How does an antibody cover a largely helical surface where greasy side chains sit among acids, bases and amides? It has to bury the hydrophobic parts while finding partners for the polar groups it takes away from water. That is the problem on this Costars domain-containing protein from Agaricales. All structures and binding outcomes here come from computation, and none has been measured.

Target: MRWRFEVRVRTLFLLQMSLNTAHEIEILKNAIKDNGTTGSDGKKSVAYGILFDKTANTLEALNGTLRAAKRQKKVAFDAELLMMPRDKDVQVTLLED

Starting Fv: VH: EVQLQQSGAELVRPGALVKLSCKASGFNFRIYLMHWVKQRPEQGLELIGWILPLVGIAIYDPKFQDKASITADTSSNTAYLQLSSLTSEDTAVYYCARDSFGSLFYWGQGTTLTVSS VL: DIKMTQSPSSMSASLGESVTITCKASRDVDDFFSWYQQKPWKSPKTLIYYADALLDGVPSRFSGSGSGQDYSLTISSLESDDTATYYCLQNYLGPATFGSGTKLELK

Folding the sequences together gives this model.
């Protein structure tokens, strides 16, 4: 009974997370596509600093969206936490359109 | 912009029932958890529970299972907290808060409930 | 049921000092762990989410760390505006659980 409650709670939590981050992740993907450069592998990458500036008025929390997208294997970047100005040149790569 | 507007202060007698509201605007109300949080005078924050409006299912902390009822009306973008069999222990400020990334990014202004004989 | 042990319950510190507040969960929790600041007569305000991510607009002197059962909030270079009560929250095992709070006063 306790195990079923925990599963139900987790399922509902993850459902809302998936639904309410989908729009934010689309904004992120478009910002990468619109502002990035295409590498030899055909994938777009953009500097974190550019994303920070370009998404300032459209995302609730850029790091939240980045971590959600990374967890879903839609972007890649080498860091757990990105901070301005320290990480302005860290590349964020779009893995899945 | 995201806004959570809570109903006004309540002064009620013991044994009564009260229904507090939290009107949301600036986001898709259906797909975010809405939390209710209690804070007694000079005390900490306690989670009462939350609801996912899309499916209308509420989850409660066991302490509040027999005290609270959380509902949502998606036509008016309003979440509700109903408290029954009120006692002096229910005197508190009640907050609604919207989930973002597993955290409570947006908070209502709070509703003060006073239960007085 | 998750037990959250937040310490200290209160502390006093001087301007410019660095302080650390800790929360320990009775079970492993994932990175859905957050820190809140509350000033008297005001709603709580999010500082840190995902255990260590700073919400936009929060001063960089606030930092979060930890994983599993043990989490910390560090405030460096204390300012008078930092006088508040601080709460942790785990939101991995539901419903969510707050720590008991830490009241920070500046000398």
């Amino acid at each position: 009974m306790r195990w079923r409650f925990e599963v139900r709670v987790r399922t509902l939590f993850l459902l809302q997370m998936s639904l309410n981050t989908a729009h934010e992740i689309e904004i992120l993907k478009n910002a990468i596509k619109d502002n990035g450069t295409t590498g030899s592998d055909g994938k777009k990458s953009v500097a974190y600093g550019i994303l920070f500036d370009k998404t300032a008025n459209t995302l609730e929390a850029l790091n939240g969206t980045l971590r959600a997208a990374k967890r879903q294997k839609k972007v890649a970047f080498d860091a757990e936490l990105l901070m301005m100005p320290r990480d302005k040149d860290v590349q964020v790569t779009l893995l899945e359109d | 912009e995201v806004q959570l507007q809570q109903s006004g202060a309540e002064l009620v007698r013991p044994g009564a029932l009260v229904k507090l509201s939290c009107k949301a605007s600036g986001f898709n109300f259906r797909i975010y958890l809405m939390h209710w949080v209690k804070q007694r005078p000079e005390q900490g924050l306690e989670l009462i529970g939350w609801i996912l409006p899309l499916v209308g299912i509420a989850i409660y902390d066991p302490k509040f299972q027999d005290k609270a009822s959380i509902t949502a009306d998606t036509s008016s973008n309003t979440a509700y907290l109903q408290l029954s069999s009120l006692t002096s222990e229910d005197t508190a400020v009640y907050y609604c808060a919207r989930d973002s990334f597993g955290s409570l990014f947006y908070w209502g202004q709070g509703t003060t409930l006073t239960v007085s004989s | 049921d998750i037990k959250m042990t937040q310490s200290p319950s209160s502390m006093s510190a001087s301007l410019g000092e660095s302080v650390t507040i800790t929360c320990k969960a009775s079970r492993d929790v994932d990175d859905f762990f957050s820190w809140y600041q509350q000033k008297p007569w005001k709603s709580p305000k999010t500082l840190i989410y995902y255990a260590d991510a700073l919400l936009d607009g929060v001063p960089s002197r606030f930092s979060g760390s930890g994983s599993g059962q043990d989490y910390s909030l560090t405030i460096s270079s204390l300012e008078s505006d930092d006088t508040a009560t601080y709460y942790c929250l785990q939101n991995y095992l539901g419903p969510a659980t707050f720590g008991s709070g830490t009241k920070l006063e500046l000398k």

Numbering is sequential along each chain. Antibody residues carry a VH or VL label, and unlabelled residues belong to the target. Each variant is made from the running best and compared with it.

## Variant 1: CDR-H1, L1 and L2

VH Y32F comes with VL R27Q/F32Q/Y50I. Originally VH Y32 touches N20, VL R27 pairs with E6, VL F32 covers F13 and M17, and VL Y50 lies against G64 and R67.

Computed binding goes down. VH F32 still meets N20, but the E6 salt bridge disappears, VL Q32 only grazes M17, and VL I50 loses G64. New VL contacts nearby apparently fail to compensate.

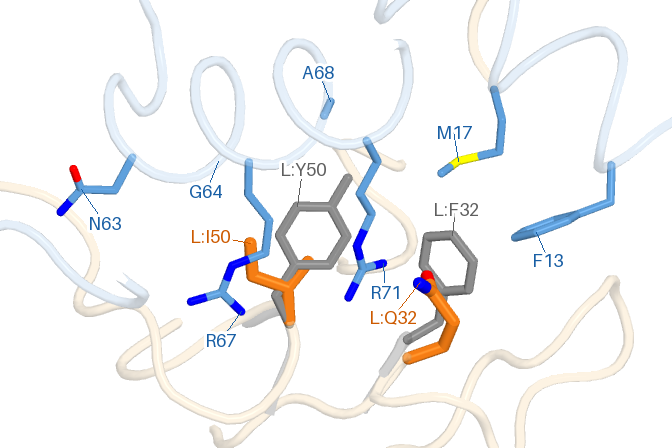
VL Y50I/F32Q near F13, M17, G64 and R67, with old side chains gray, new ones orange and target residues blue. The close-ups each come from a single predicted structure, whose polar contacts are dashed; only those that persist from model to model count as bonds in the text.

## Variant 2: CDR-H3

VH F101G removes a ring resting on T21, G64 and T65.

Computed binding drops sharply. Glycine merely brushes M17 and N20, and several VL contacts vanish too. The ring probably fills space between helices, and glycine may also loosen the loop.

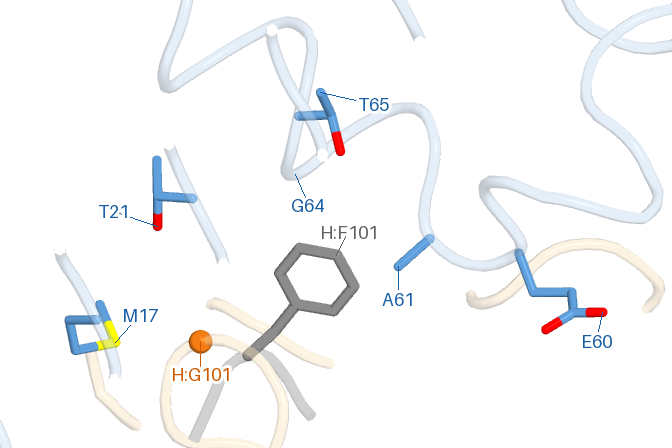
VH F101G beside T21, G64 and T65.

## Variant 3: CDR-L2

VL A53L enlarges an alanine that only just reaches N63, R67 and L81.

Computed binding goes up, making this the running best. Leucine settles against N63 and R67, likely because its extra carbons span a gap. Even arginine offers a hydrocarbon stem to lean on.

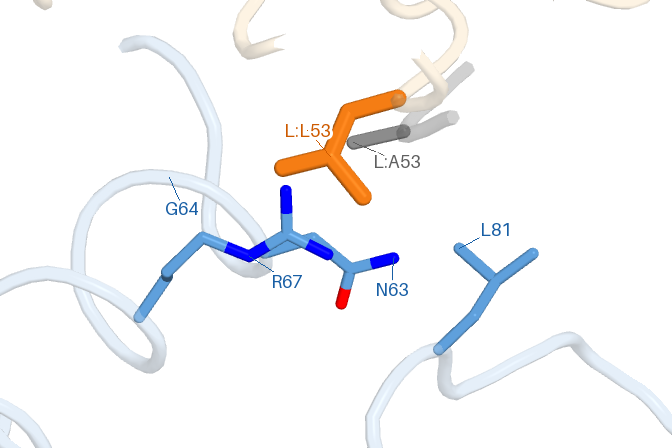
VL A53L with N63, R67 and L81.

## Variant 4: CDR-H2 and H3

The mutations are VH L52F/R98K/F105Y. The leucine contacts L15 and Q16, the arginine pairs with E60, and the phenylalanine sits on A61.

All three carry forward, as computed binding rises. VH F52 also reaches L19, VH K98 keeps the salt bridge, and VH Y105 adds a hydrogen bond to the E60 backbone. Either new ring could help, though neither is tested alone.

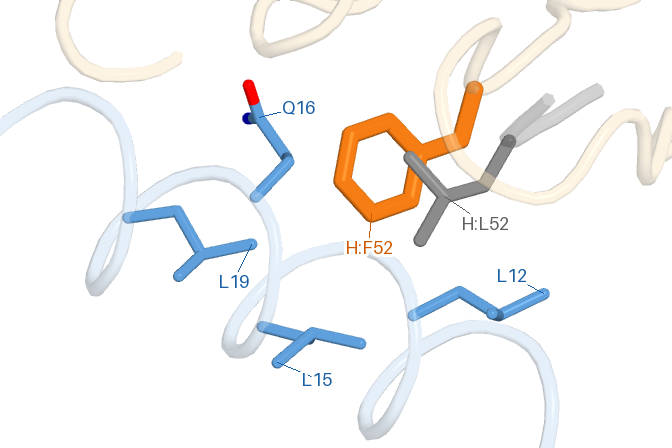
VH L52F with L15, Q16 and L19.

## Variant 5: CDR-H2, L3 and the VL framework

VH F52L accompanies VL Y49F/Y92N. VH F52 spans L15, Q16 and L19, VL Y49 covers A61 and G64 and hydrogen-bonds to the G64 backbone, and VL Y92 leans on R10.

Computed binding goes down a long way. VH L52 misses L19, VL N92 scarcely reaches R10, and VL F49 keeps its packing without the hydrogen bond. Leaving a covered backbone group unpaired may be part of the cost.

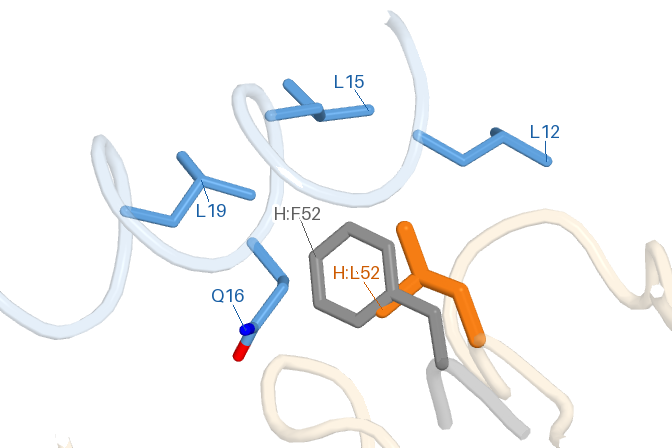
VH F52L beside L15, Q16 and L19.

## Variant 6: CDR-H1, H2, L2 and L3

Here VH L33F/L54K joins VL L53V/N91D. VH L33 contacts F13 and Q16, and VL L53 meets N63, R67 and L81. VH L54 and VL N91 skim L19 and F13, respectively.

Computed binding falls steeply. The complex cannot be modelled reliably, so contacts offer no explanation. Crowding and new charges near hydrophobic surface are possibilities.

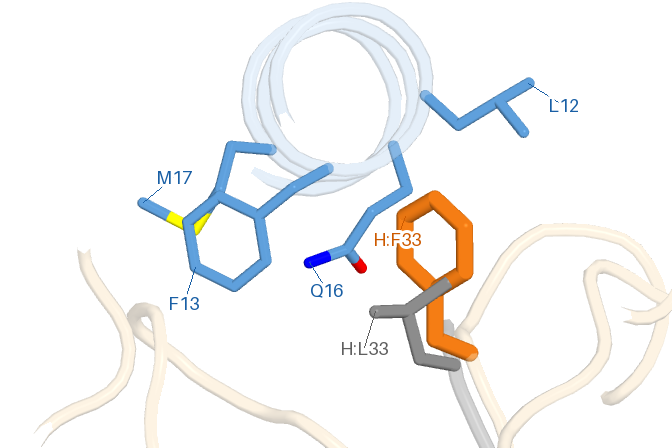
VH L33F near F13 and Q16, with the variant laid onto the earlier design's pose.

## Variant 7: CDR-H3, L1 and L2

VH G102P is paired with VL F32W/D52G. VH G102 lightly touches F13 and M17, VL F32 covers both, and VL D52 forms a salt bridge with R67.

The result is lower computed binding. Tryptophan keeps both contacts, but VL G52 abandons R67, VH P102 only brushes M17, and two hydrogen bonds to Q16 disappear. These polar losses are a plausible cause.

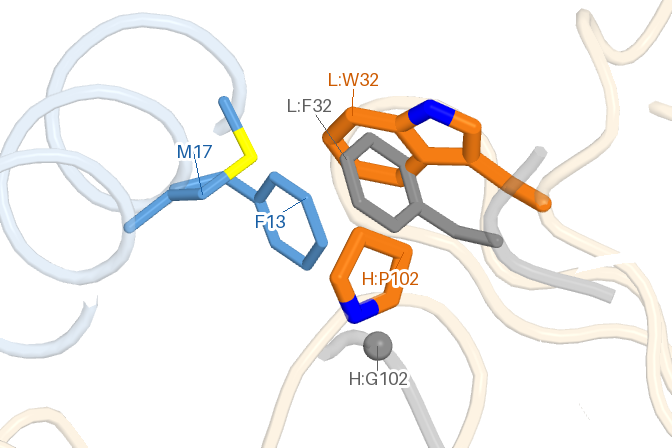
VL F32W and VH G102P with F13 and M17.

## Variant 8: CDR-H3 and L3

This one combines VH F101P with VL N91Y/Y92P. VH F101 now rests on A61, G64 and T65, VL N91 grazes F13, and VL Y92 contacts R10.

Computed binding plunges. Both new VL residues meet F13, but VH P101 retains none of the old contacts. That fits the glycine result, although either proline could also distort its loop.

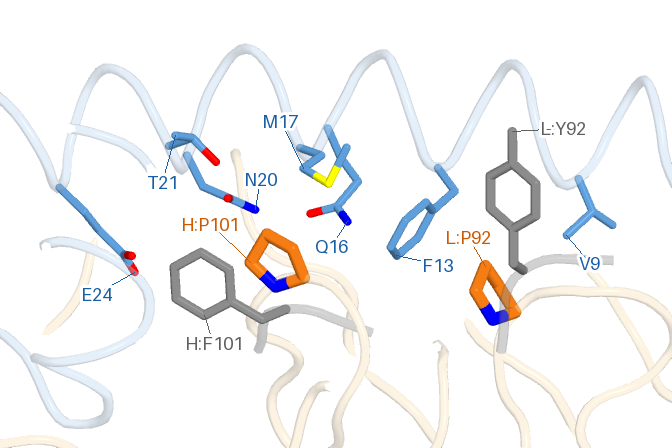
VH F101P and VL Y92P near F13, M17 and T21.

## Variant 9: CDR-H1 and H3

VH I31V/L33Q/D99F alters an isoleucine touching N20 and H23, a leucine on F13 and Q16, and an aspartate hydrogen-bonded to Q16.

There is a large drop in computed binding. VH V31 makes its backbone hydrogen bond to Q16 instead of N20. VH Q33 and VH F99 contact F13, but neither hydrogen-bonds to Q16. Packing seems a poor substitute for this polar network.

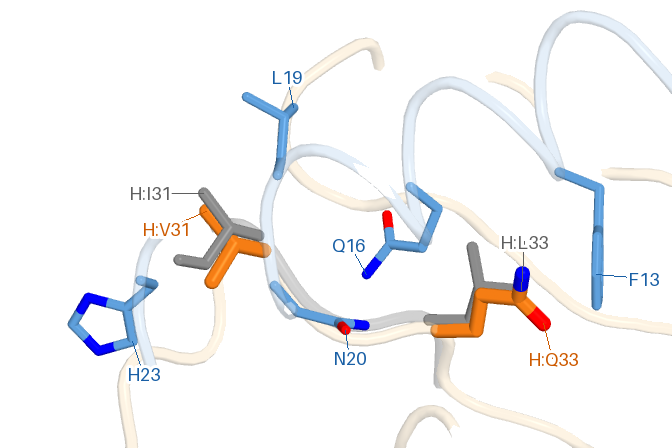
VH I31V/L33Q with F13, Q16, N20 and H23.

## Variant 10: CDR-L1

VL F33L changes a residue with no lasting target contact.

Computed binding declines. Leucine also stays off the target, yet VH L33 loses its hydrogen bond to Q16 and VL Y50 leaves G64. The effect looks indirect, perhaps through weaker support for the loops.

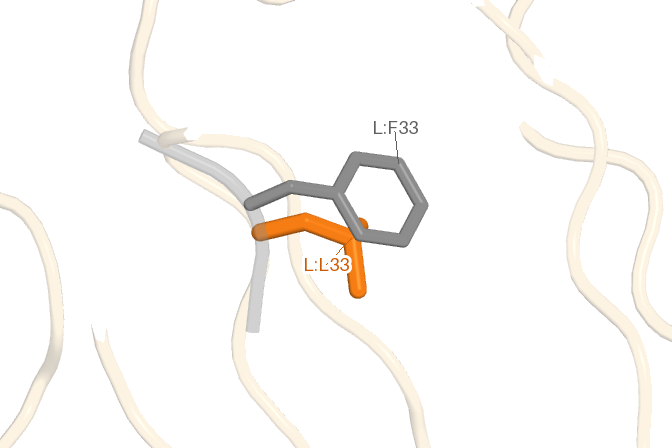
VL F33L, with no target residue close enough to draw.

## Variant 11: CDR-H3 and the VL loops

VH S100T comes with VL D31S/Y50R/Y92S. VH S100 hydrogen-bonds to E60, VL D31 pairs with R71, VL Y50 engages G64, R67 and R71, and VL Y92 touches R10.

Computed binding goes down. VH T100 and VL S92 hydrogen-bond to E60 and R10, respectively, but the R71 salt bridge is gone and VL R50 makes only glancing contacts. Removing an acid and adding a base probably suits this arginine-rich patch poorly.

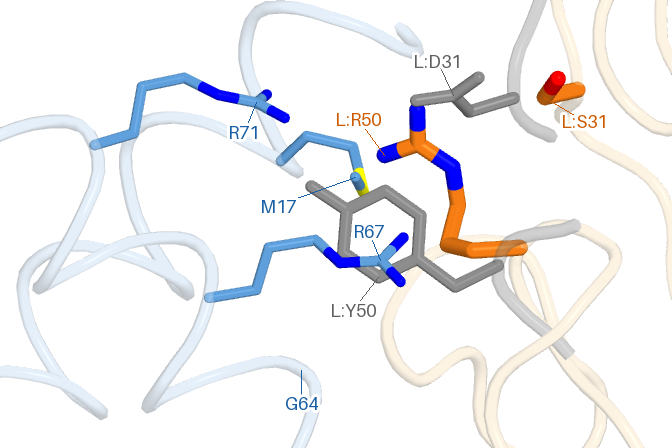
VL Y50R/D31S near G64, R67 and R71.

## Variant 12: CDR-H1, L3 and the VL framework

The mutations are VH I31H/Y32T and VL Y49W/G94V. The VH pair engages N20, H23 and E24, VL Y49 holds A61 and G64, and VL G94 skims V9.

Computed binding is far lower, and no dependable bound structure emerges to explain why. The larger VL side chains might not fit.

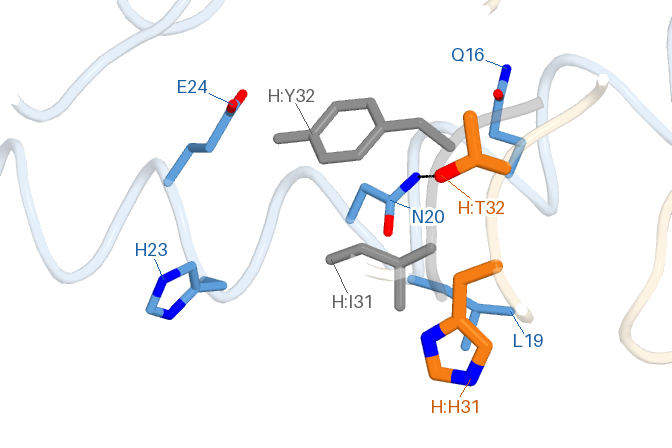
VH I31H/Y32T near N20, H23 and E24.

## Variant 13: CDR-L3

VL L93S replaces a leucine that has no consistent target partner.

Computed binding holds about level, and the running best keeps leucine. Serine finds no partner either, suggesting that this side chain contributes little.

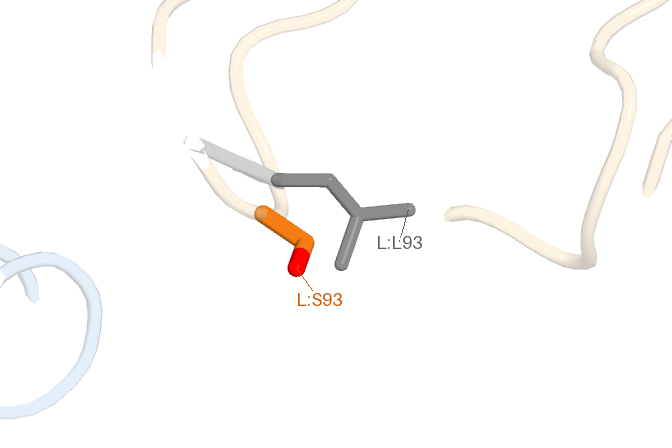
VL L93S, with no target residue near enough to show.

## Variant 14: CDR-H3, L2 and L3

VH F101H/Y106H joins VL L55A/Y92H. VH F101 covers A61, G64 and T65, VH Y106 touches E60, VL Y92 meets R10, and VL L55 has no stable contact.

Computed binding goes up, and this becomes the running best. VH H101 stays on G64 while hydrogen-bonding to E24 and the T65 backbone. VH H106 hydrogen-bonds to E60, and R10 gains a backbone hydrogen bond with VL H92 and a salt bridge with VL D30. VL A55 remains off the target. Histidine plausibly helps by combining a flat ring with polar nitrogens, though no single mutation can take the credit.

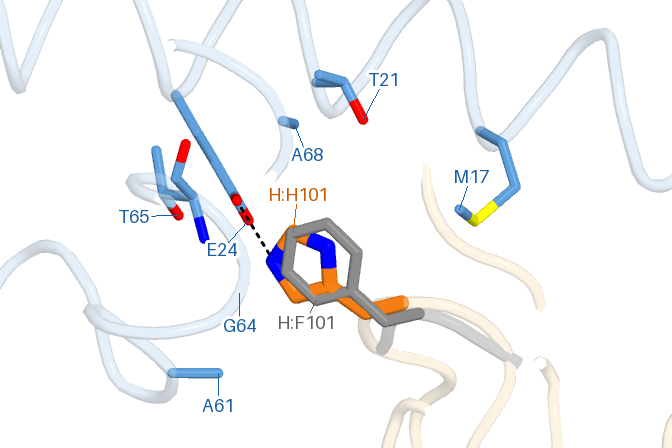
VH F101H with E24, G64 and T65.

## Variant 15: CDR-H3

VH Y105E replaces the tyrosine that lies on E60 and A61 and hydrogen-bonds to the E60 backbone.

Computed binding falls heavily. Glutamate hardly reaches either residue, and VH H101 loses its bond to T65. Losing the ring and placing an acid beside E60 probably both hurt.

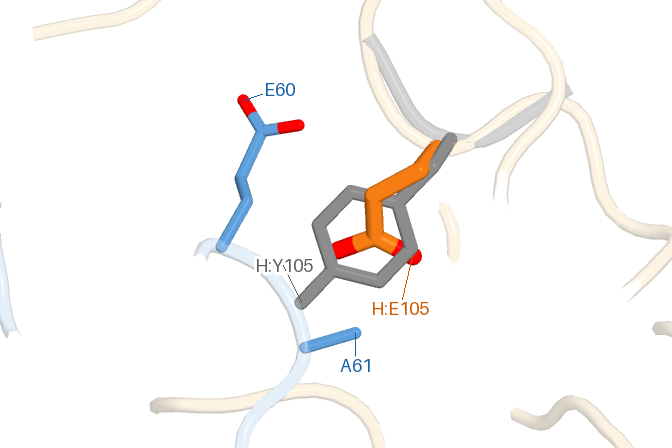
VH Y105E beside E60 and A61.

## What the predictions favor

Variant 14 is the overall best, with computed binding far above the start. It carries VH L52F/R98K/F101H/F105Y/Y106H and VL A53L/L55A/Y92H.

Final Fv: VH: EVQLQQSGAELVRPGALVKLSCKASGFNFRIYLMHWVKQRPEQGLELIGWIFPLVGIAIYDPKFQDKASITADTSSNTAYLQLSSLTSEDTAVYYCAKDSHGSLYHWGQGTTLTVSS VL: DIKMTQSPSSMSASLGESVTITCKASRDVDDFFSWYQQKPWKSPKTLIYYADLLADGVPSRFSGSGSGQDYSLTISSLESDDTATYYCLQNHLGPATFGSGTKLELK

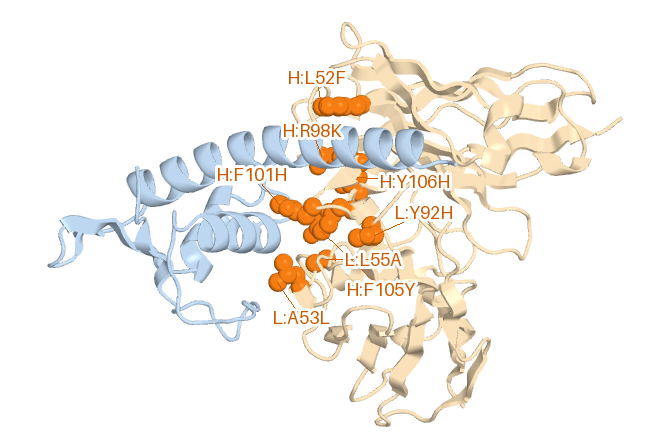
The final complex, with the target pale blue, the binder pale orange and side chains that differ from the start as orange spheres.

Along F5 to L19, the favored design offers hydrophobic side chains at VH 31, 33, 50, 52, 57 and 59 and VL 32, while VH D99 hydrogen-bonds to Q16. Around E60 to R67, the predictions favor a ring at VH 101, tyrosine at VH 105 and leucine at VL 53, each supported by a single mutation.

Evidence from combined mutations is less direct. It favors histidine at VH 101, tyrosines at VL 49 and 50, VH K98 and VH H106 beside E60, and acids at VL 30, 31 and 52 facing R10, R71 and R67.

The predictions argue against glycine or proline at VH 101, like charges facing E60 or R67, and giving up hydrogen bonds to Q16. They also favor keeping VL F33, even though it makes no lasting contact with the target.